Xanthine phosphoribosyltransferase is a purine salvage enzyme that converts xanthine into a nucleotide. The site considered here combines helices, strands and loops, with both nonpolar and charged side chains.

The target sequence, which may cover only one domain: MKALQEKILREGSVSGNDILKVDSFLNHQIDVAFLNEIGREFKERFKGEKVDKIFTIEASGIAIASIVSQYFDNAPVVFAKKSESKNLDKDVYETNVYSFTKAREYSVKVSKKYINKGENILIVDDFLANGRAALGLKDLIEQAEANLVGVGIVIEKGFQAGGALLKANDVRLESLAVVESIDNGTVKFR

The starting design, a 63-residue minibinder: MMTEKEEAVFPYAKEFLKSLNEKKGGYSEEEKEEIARKLVEAKKEYGLTYNEMNRLIDRRYFQ

In silico complex, binder last:
Amino acid sequence: MKALQEKILREGSVSGNDILKVDSFLNHQIDVAFLNEIGREFKERFKGEKVDKIFTIEASGIAIASIVSQYFDNAPVVFAKKSESKNLDKDVYETNVYSFTKAREYSVKVSKKYINKGENILIVDDFLANGRAALGLKDLIEQAEANLVGVGIVIEKGFQAGGALLKANDVRLESLAVVESIDNGTVKFR
Amino acid sequence: MMTEKEEAVFPYAKEFLKSLNEKKGGYSEEEKEEIARKLVEAKKEYGLTYNEMNRLIDRRYFQ
């Protein structure tokens, strides 16, 4: 998506050698008009697919998934919760995910009430990095005996594991921007 | 302590990690995809879950 690449170059910033920040439109301030463009793009990429539910992980994916849902017939949005979240139900699908940022394992959970057998589920998230969260959500969908339609990602870090792992697991991956490298504060797309 | 299944898959996990840790120009995108596919095929052949496979590709669990 060329419009997304241009917006990243205009409004994004790089911290250190490898941290892309898109706080102005995606991760702190939400550019709602632009997220509607993102939603239309995901609808076009997944056209012809039946999507009963959109699935994401707390917190940053929720706003994106909610706007994207409007382009999938207002499909309900469900988000998985992390082990550090309070007030989780006991009747959950659960998996463990390693966080490289926090250097520890954490649990990812969703109530069994909201992921049902045979549902066609689209995963949506803001970033794809090492793919642990996305594979965790895939595992939850499989435990529920639901169908994974695919994974829609706003920004993929193409220099990390996530894209390769998802494709190797026969997951349909649609990344709207794929960052090939970040060199001396310069973002290069694939 | 790794199980027999984990020990059988571990060499594929190491090669996958190596393909990601190499600097640009060390592995083509086609090579990285093939190495990842071999890992997933090994996971299926030996009956690992996604969680077990993910633990193998995280060196901190298997010092």

All structures and all shifts in binding described here are computed, and none has been checked by experiment. Each mutant is made from the current lead and compared with it, and every change is in the binder.

The first mutant, N54Y/I57L, is far more likely to bind, by the model. The starting design has no reliable placement on the target, whereas this one settles with its third helix at the site. Y54 lies against target Y98, F100, N130, R132, L135 and L165 and hydrogen bonds to the backbone of N130, while L57 only grazes F100 and L165. A broad ring with a polar tip suits such mixed surroundings, so the tyrosine probably contributes more, although the changes arrive together. This mutant becomes the current lead.

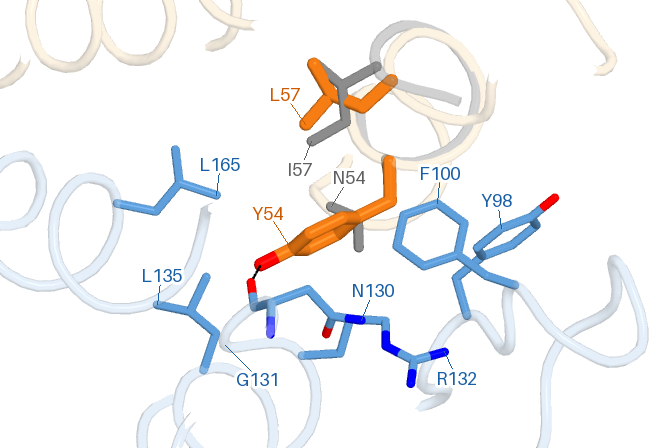
N54Y/I57L near target Y98, F100, N130, R132, L135 and L165, with the old binder laid onto the new pose, old side chains gray, new ones orange and target residues blue. These views use one predicted model apiece and draw its polar contacts as dashes; the text follows the consensus of the predictions, so the two can differ.

With L20A/E29Y, computed binding goes down sharply. L20, in the first helix, rests on target Q160 and A161, but alanine only brushes F159. In the second helix, Y29 trades a salt bridge to target R190 for packing there and a hydrogen bond to K167. Binder F16 and N51 also lose some packing. Shortening the leucine may loosen the first helix, but neither change is tested alone.

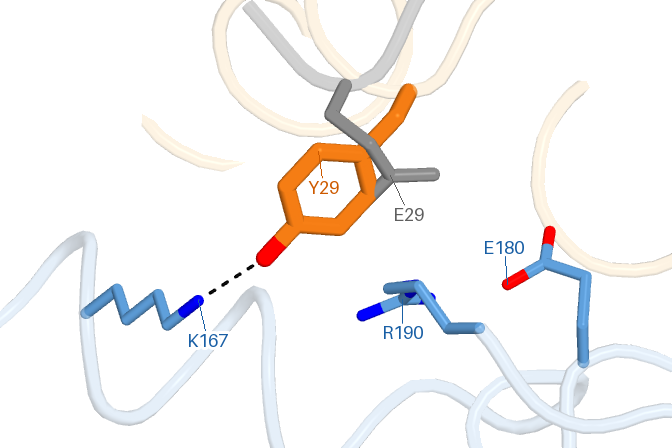
E29Y with target K167, E180 and R190.

L39W ranks far worse. The second-helix leucine just reaches target L165, and tryptophan presses against it more fully. Binder Y54 and L57 even gain contacts, so the interface does not explain the loss. The large ring may fit poorly among the binder's own helices.

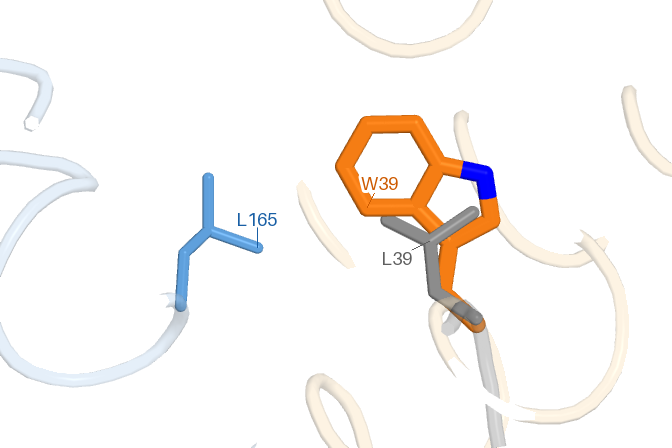
L39W beside target L165.

F16I is expected to hurt badly. From the first helix, F16 covers target A161, A164 and L165, whereas isoleucine only skims A161 and L165. A new contact between binder A36 and target L165 does not compensate. Alanines leave a shallow nonpolar surface, which a large ring probably covers better than a shorter, branched side chain.

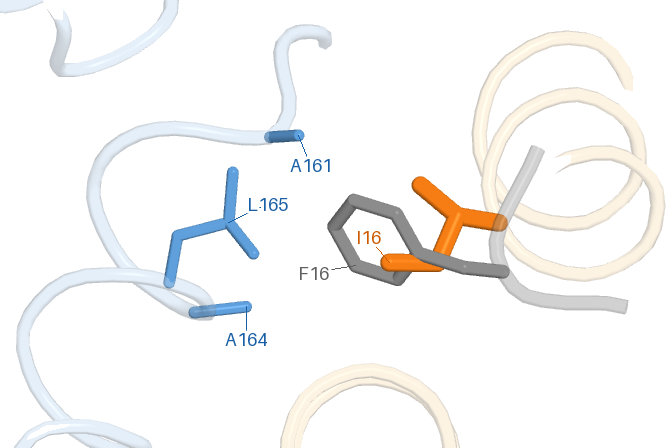
F16I with target A161, A164 and L165.

E29R is predicted to be harmless, though no improvement, and the current lead stays. Glutamate forms a salt bridge with target R190 but sits near the like charge of E180. Arginine lies against R190, now itself a like charge, and binder N51 loses its packing against target Y98. With target charges of both signs nearby, neither charge seems preferred, and the salt bridge appears dispensable.

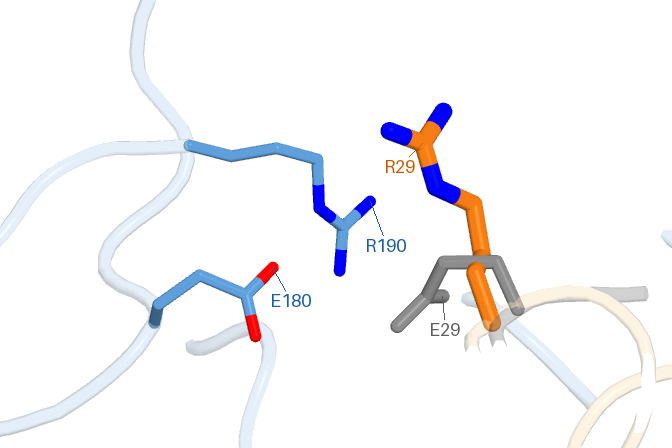
E29R with target E180 and R190.

F16Q/Y61F ranks far worse. The model can no longer place the binder reliably. Y61, in the closing loop, has no lasting target contact to lose, whereas glutamine replaces the ring covering target A161, A164 and L165. Given F16I, a polar side chain on this nonpolar patch is the likelier cause.

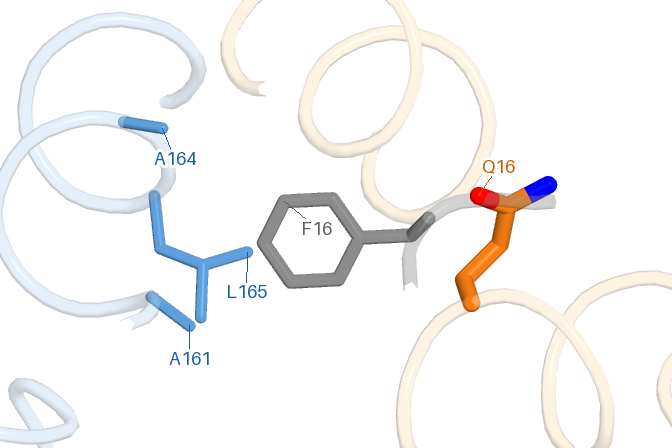
F16Q with target A161, A164 and L165.

Y50P/R60L is less likely to bind, by the model. Y50, in the third helix, touches target L135 and hydrogen bonds to N169, while R60, in the loop, bonds to the backbone of target F100. Neither replacement keeps a stable contact. Binder D58 gains a salt bridge to target R132 and binder F62 meets F100, but N51, Y54 and D58 each lose an interaction. Either change could be behind this rearrangement.

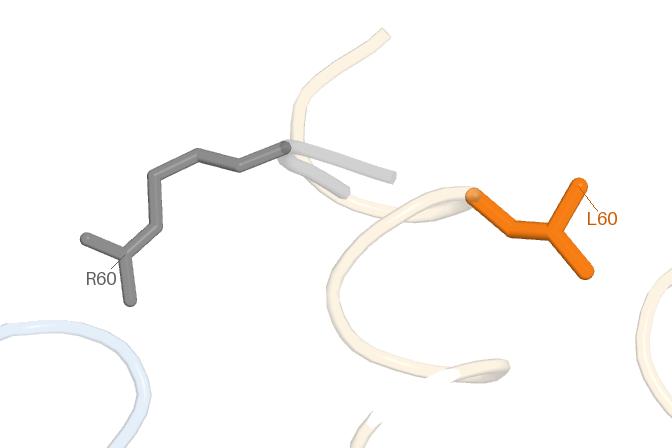
R60L, with the old binder laid onto the new pose and no target residue near enough to draw.

Computed binding drops steeply with Y54T. Threonine touches and hydrogen bonds to target R132, but gives up the tyrosine's contacts with Y98, F100, N130, L135 and L165. Farther away, binder E29 and E33 lose their salt bridges and L20 leaves target Q160. This single change supports Y54 as an anchor whose bulk new hydrogen bonds cannot replace.

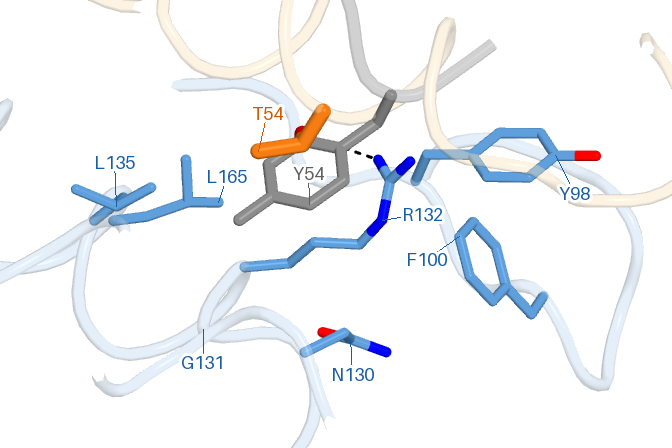
Y54T with target Y98, F100, N130, R132, L135 and L165.

E33D/N51Y ranks about the same and is not carried forward. In the second helix, D33 keeps the glutamate's salt bridge to target K167. N51, in the third helix, hydrogen bonds to target E105 and the backbone of N96 and Y98, and tyrosine gives up those bonds while lying across N96, V97, Y98 and E105. The E29 salt bridge also goes. Broad packing may make up for the lost polar contacts.

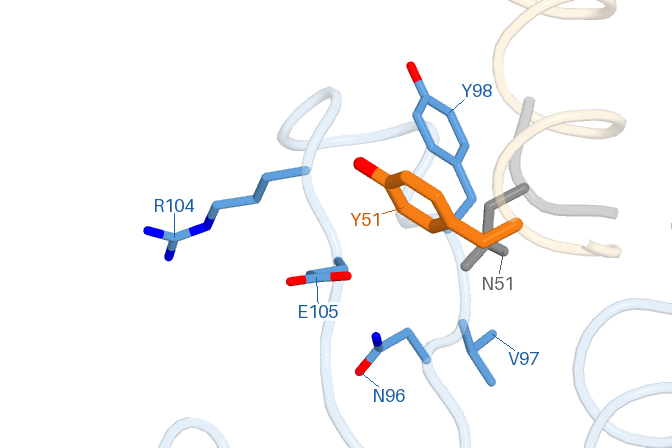
N51Y with target N96, V97, Y98 and E105.

Y54P is predicted to be very harmful. The ring's contacts, from target Y98 across to L165, are gone, and the binder has no dependable position. Proline is too small to fill that space and, lacking a backbone NH, may also distort the third helix.

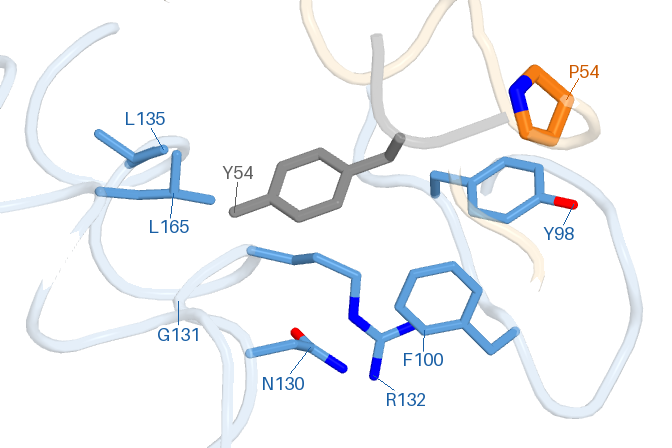
Y54P laid onto the earlier design's pose, with target Y98, F100, N130, R132, L135 and L165.

F16V is much less likely to bind, by the model. Valine makes no persistent contact where phenylalanine spans target A161, A164 and L165. As with isoleucine, being nonpolar seems insufficient without the size to reach the patch.

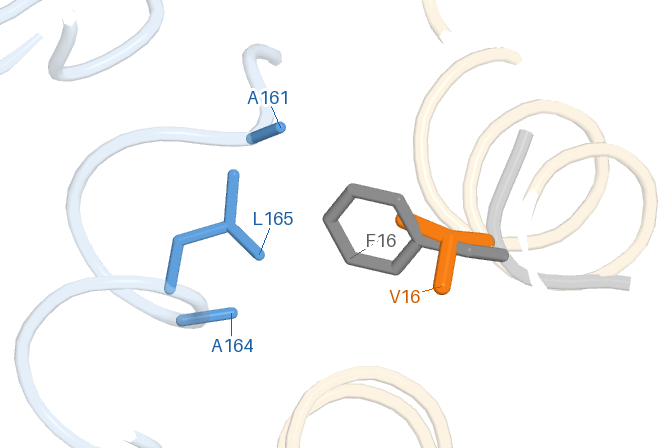
F16V with target A161, A164 and L165.

N51L/D58E is expected to hurt. Leucine still touches target Y98 and E105 but loses V97 and the asparagine's hydrogen bonds. E58, like the aspartate, bonds to target Y98 and lies against Y98 and F100. Binder E29, E33 and R60 lose polar contacts too. Leucine may offer neither asparagine's bonding nor tyrosine's breadth, though the longer E58 could also shift the loop.

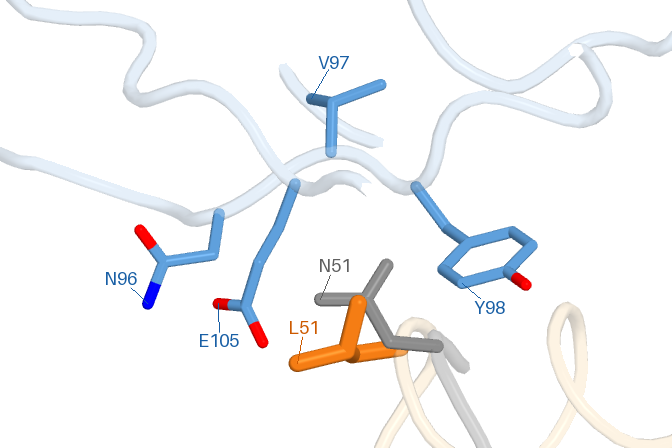
N51L with target N96, V97, Y98 and E105.

A36F ranks far worse. A36, in the second helix, sits against target A164, and with phenylalanine there the model finds no convincing arrangement. Alanine facing alanine suggests that the helices approach too closely to admit a ring.

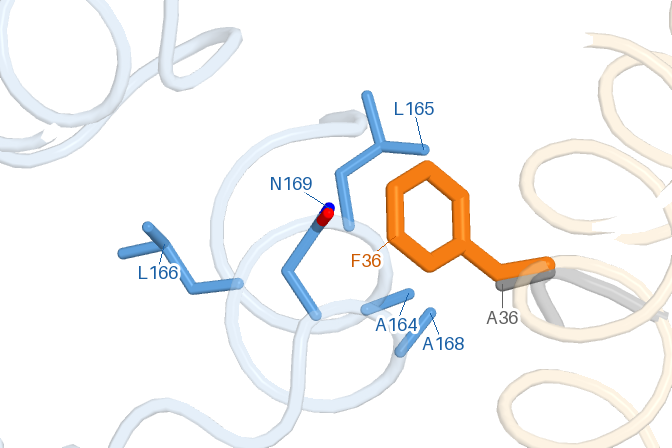
A36F laid onto the earlier design's pose, with target A164, L165, L166, A168 and N169.

With E33I, computed binding goes up. Isoleucine gives up the salt bridge to target K167 but still lies against that residue. Lysine has a long hydrocarbon stem, and covering it may be worth more than an exposed charge pair that competes with water. E33I joins the current lead.

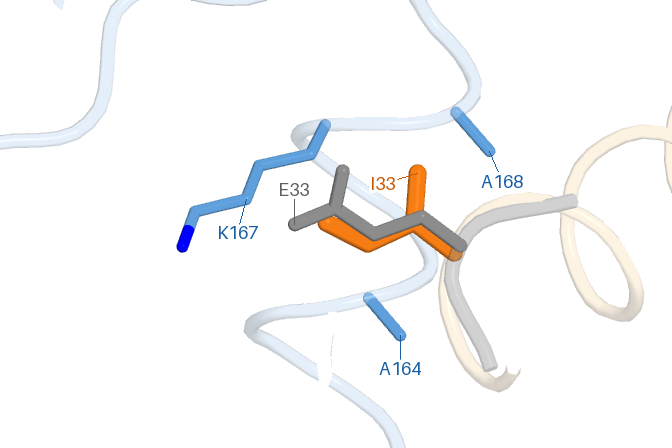
E33I with target A164, K167 and A168.

Y50D/R59P is predicted to be helpful. Aspartate abandons the tyrosine's contacts with target L135 and N169 and only lightly meets R132. Position 59, in the loop, has no consistent target contact before or after, and binder R60 loses its packing against target A103. The contacts do not account for the gain. A negative charge near R132 or a stiffer loop might contribute, but the two cannot be separated. Both changes are carried forward.

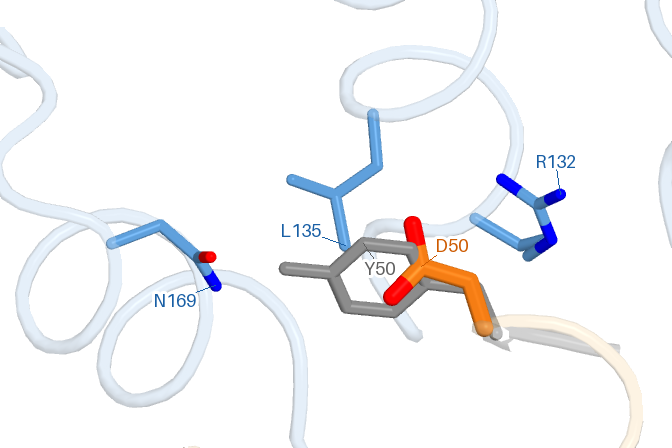
Y50D with target R132, L135 and N169.

L57Y is expected to hurt severely. Leucine lightly touches target F100 and L165, and tyrosine does no more with A161 and L165. Meanwhile, binder Y54 loses its contact with target Y98 and its bond to the N130 backbone, and N51 leaves V97. The bigger side chain, one helical turn from Y54, probably nudges that anchor out of place.

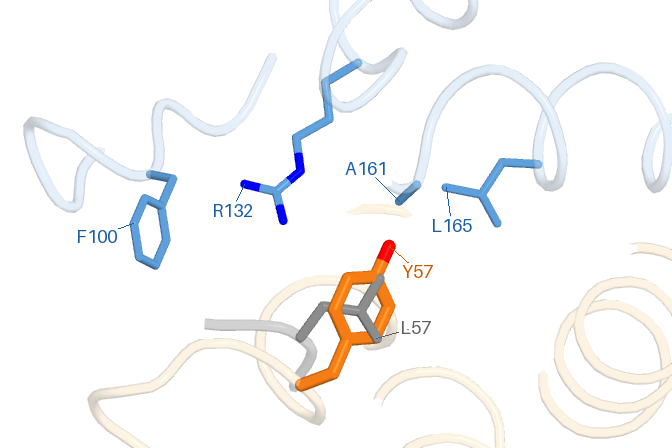
L57Y with target F100, R132, A161 and L165.

L39A/N51D ranks worse. Alanine no longer reaches target L165, and binder M53 loses that residue too. D51 gains a salt bridge to target R132, but loses the bond to the N96 backbone and puts a negative charge beside E105, to which asparagine could donate a hydrogen bond. Both repulsion and looser packing are plausible causes.

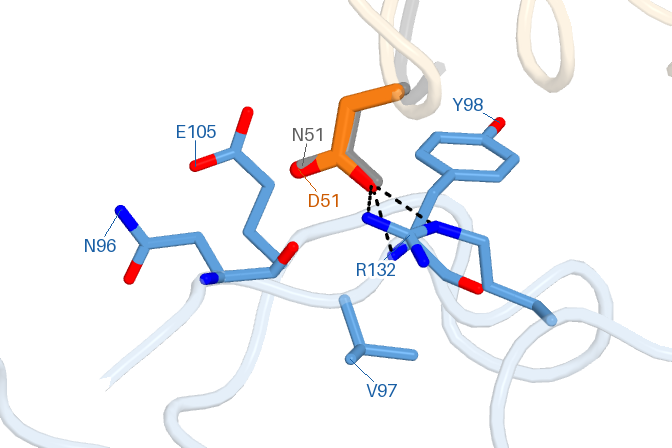
N51D with target N96, V97, Y98, E105 and R132.

Computed binding goes down with L39S/R60Q. Serine does not reach target L165, and glutamine only brushes F100, without arginine's bond to its backbone. Binder M53 again comes off L165, hinting that L39 helps to hold it there, although either change could cause the decline.

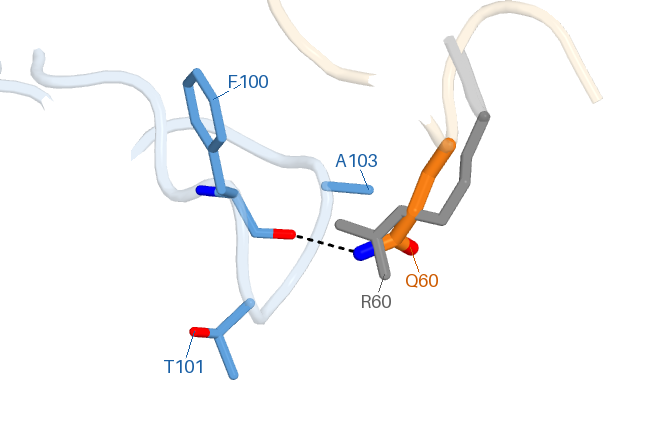
R60Q with target F100, T101 and A103.

The best design overall carries E33I/Y50D/N54Y/I57L/R59P. It ranks far better than the start, and the model places it on the target with confidence.

Its sequence: MMTEKEEAVFPYAKEFLKSLNEKKGGYSEEEKIEIARKLVEAKKEYGLTDNEMYRLLDPRYFQ

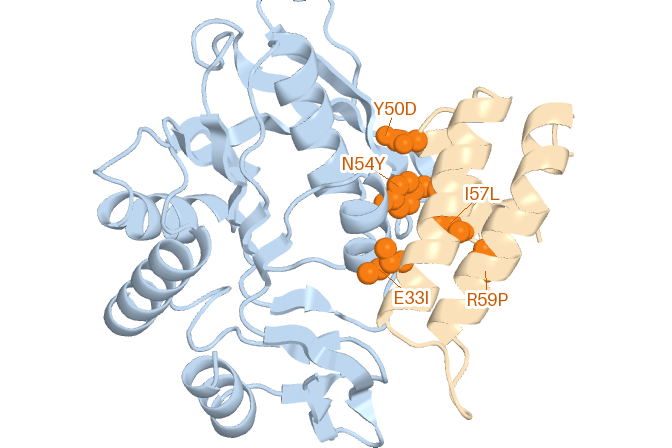
The whole final complex, with the target pale blue, the binder pale orange and the side chains that differ from the start as orange spheres.

For this target, the predictions favor two aromatic anchors on the binder: tyrosine at 54, among target Y98, F100, N130, R132, L135 and L165, and phenylalanine at 16, over target A161, A164 and L165. Around them they favor a close fit, with alanine at 36, leucine at 39 and 57, and isoleucine at 33 against target K167. Leucine at 20, facing target Q160 and A161, is supported only by a paired change.

Along the target's strands, the predictions favor a neutral hydrogen-bonding asparagine at binder position 51, with tyrosine apparently tolerated. Binder D58 and R60 add bonds to target Y98 and F100, though neither is tested alone, and D50 and P59 are favored as a pair. Binder R37 and R55 form salt bridges with target D170 and E105 but are never varied, while position 29 accepts either charge. The changes to avoid, by the model, are smaller side chains at 16 or 54, bulky rings at 36, 39 or 57, and possibly a negative charge beside target E105.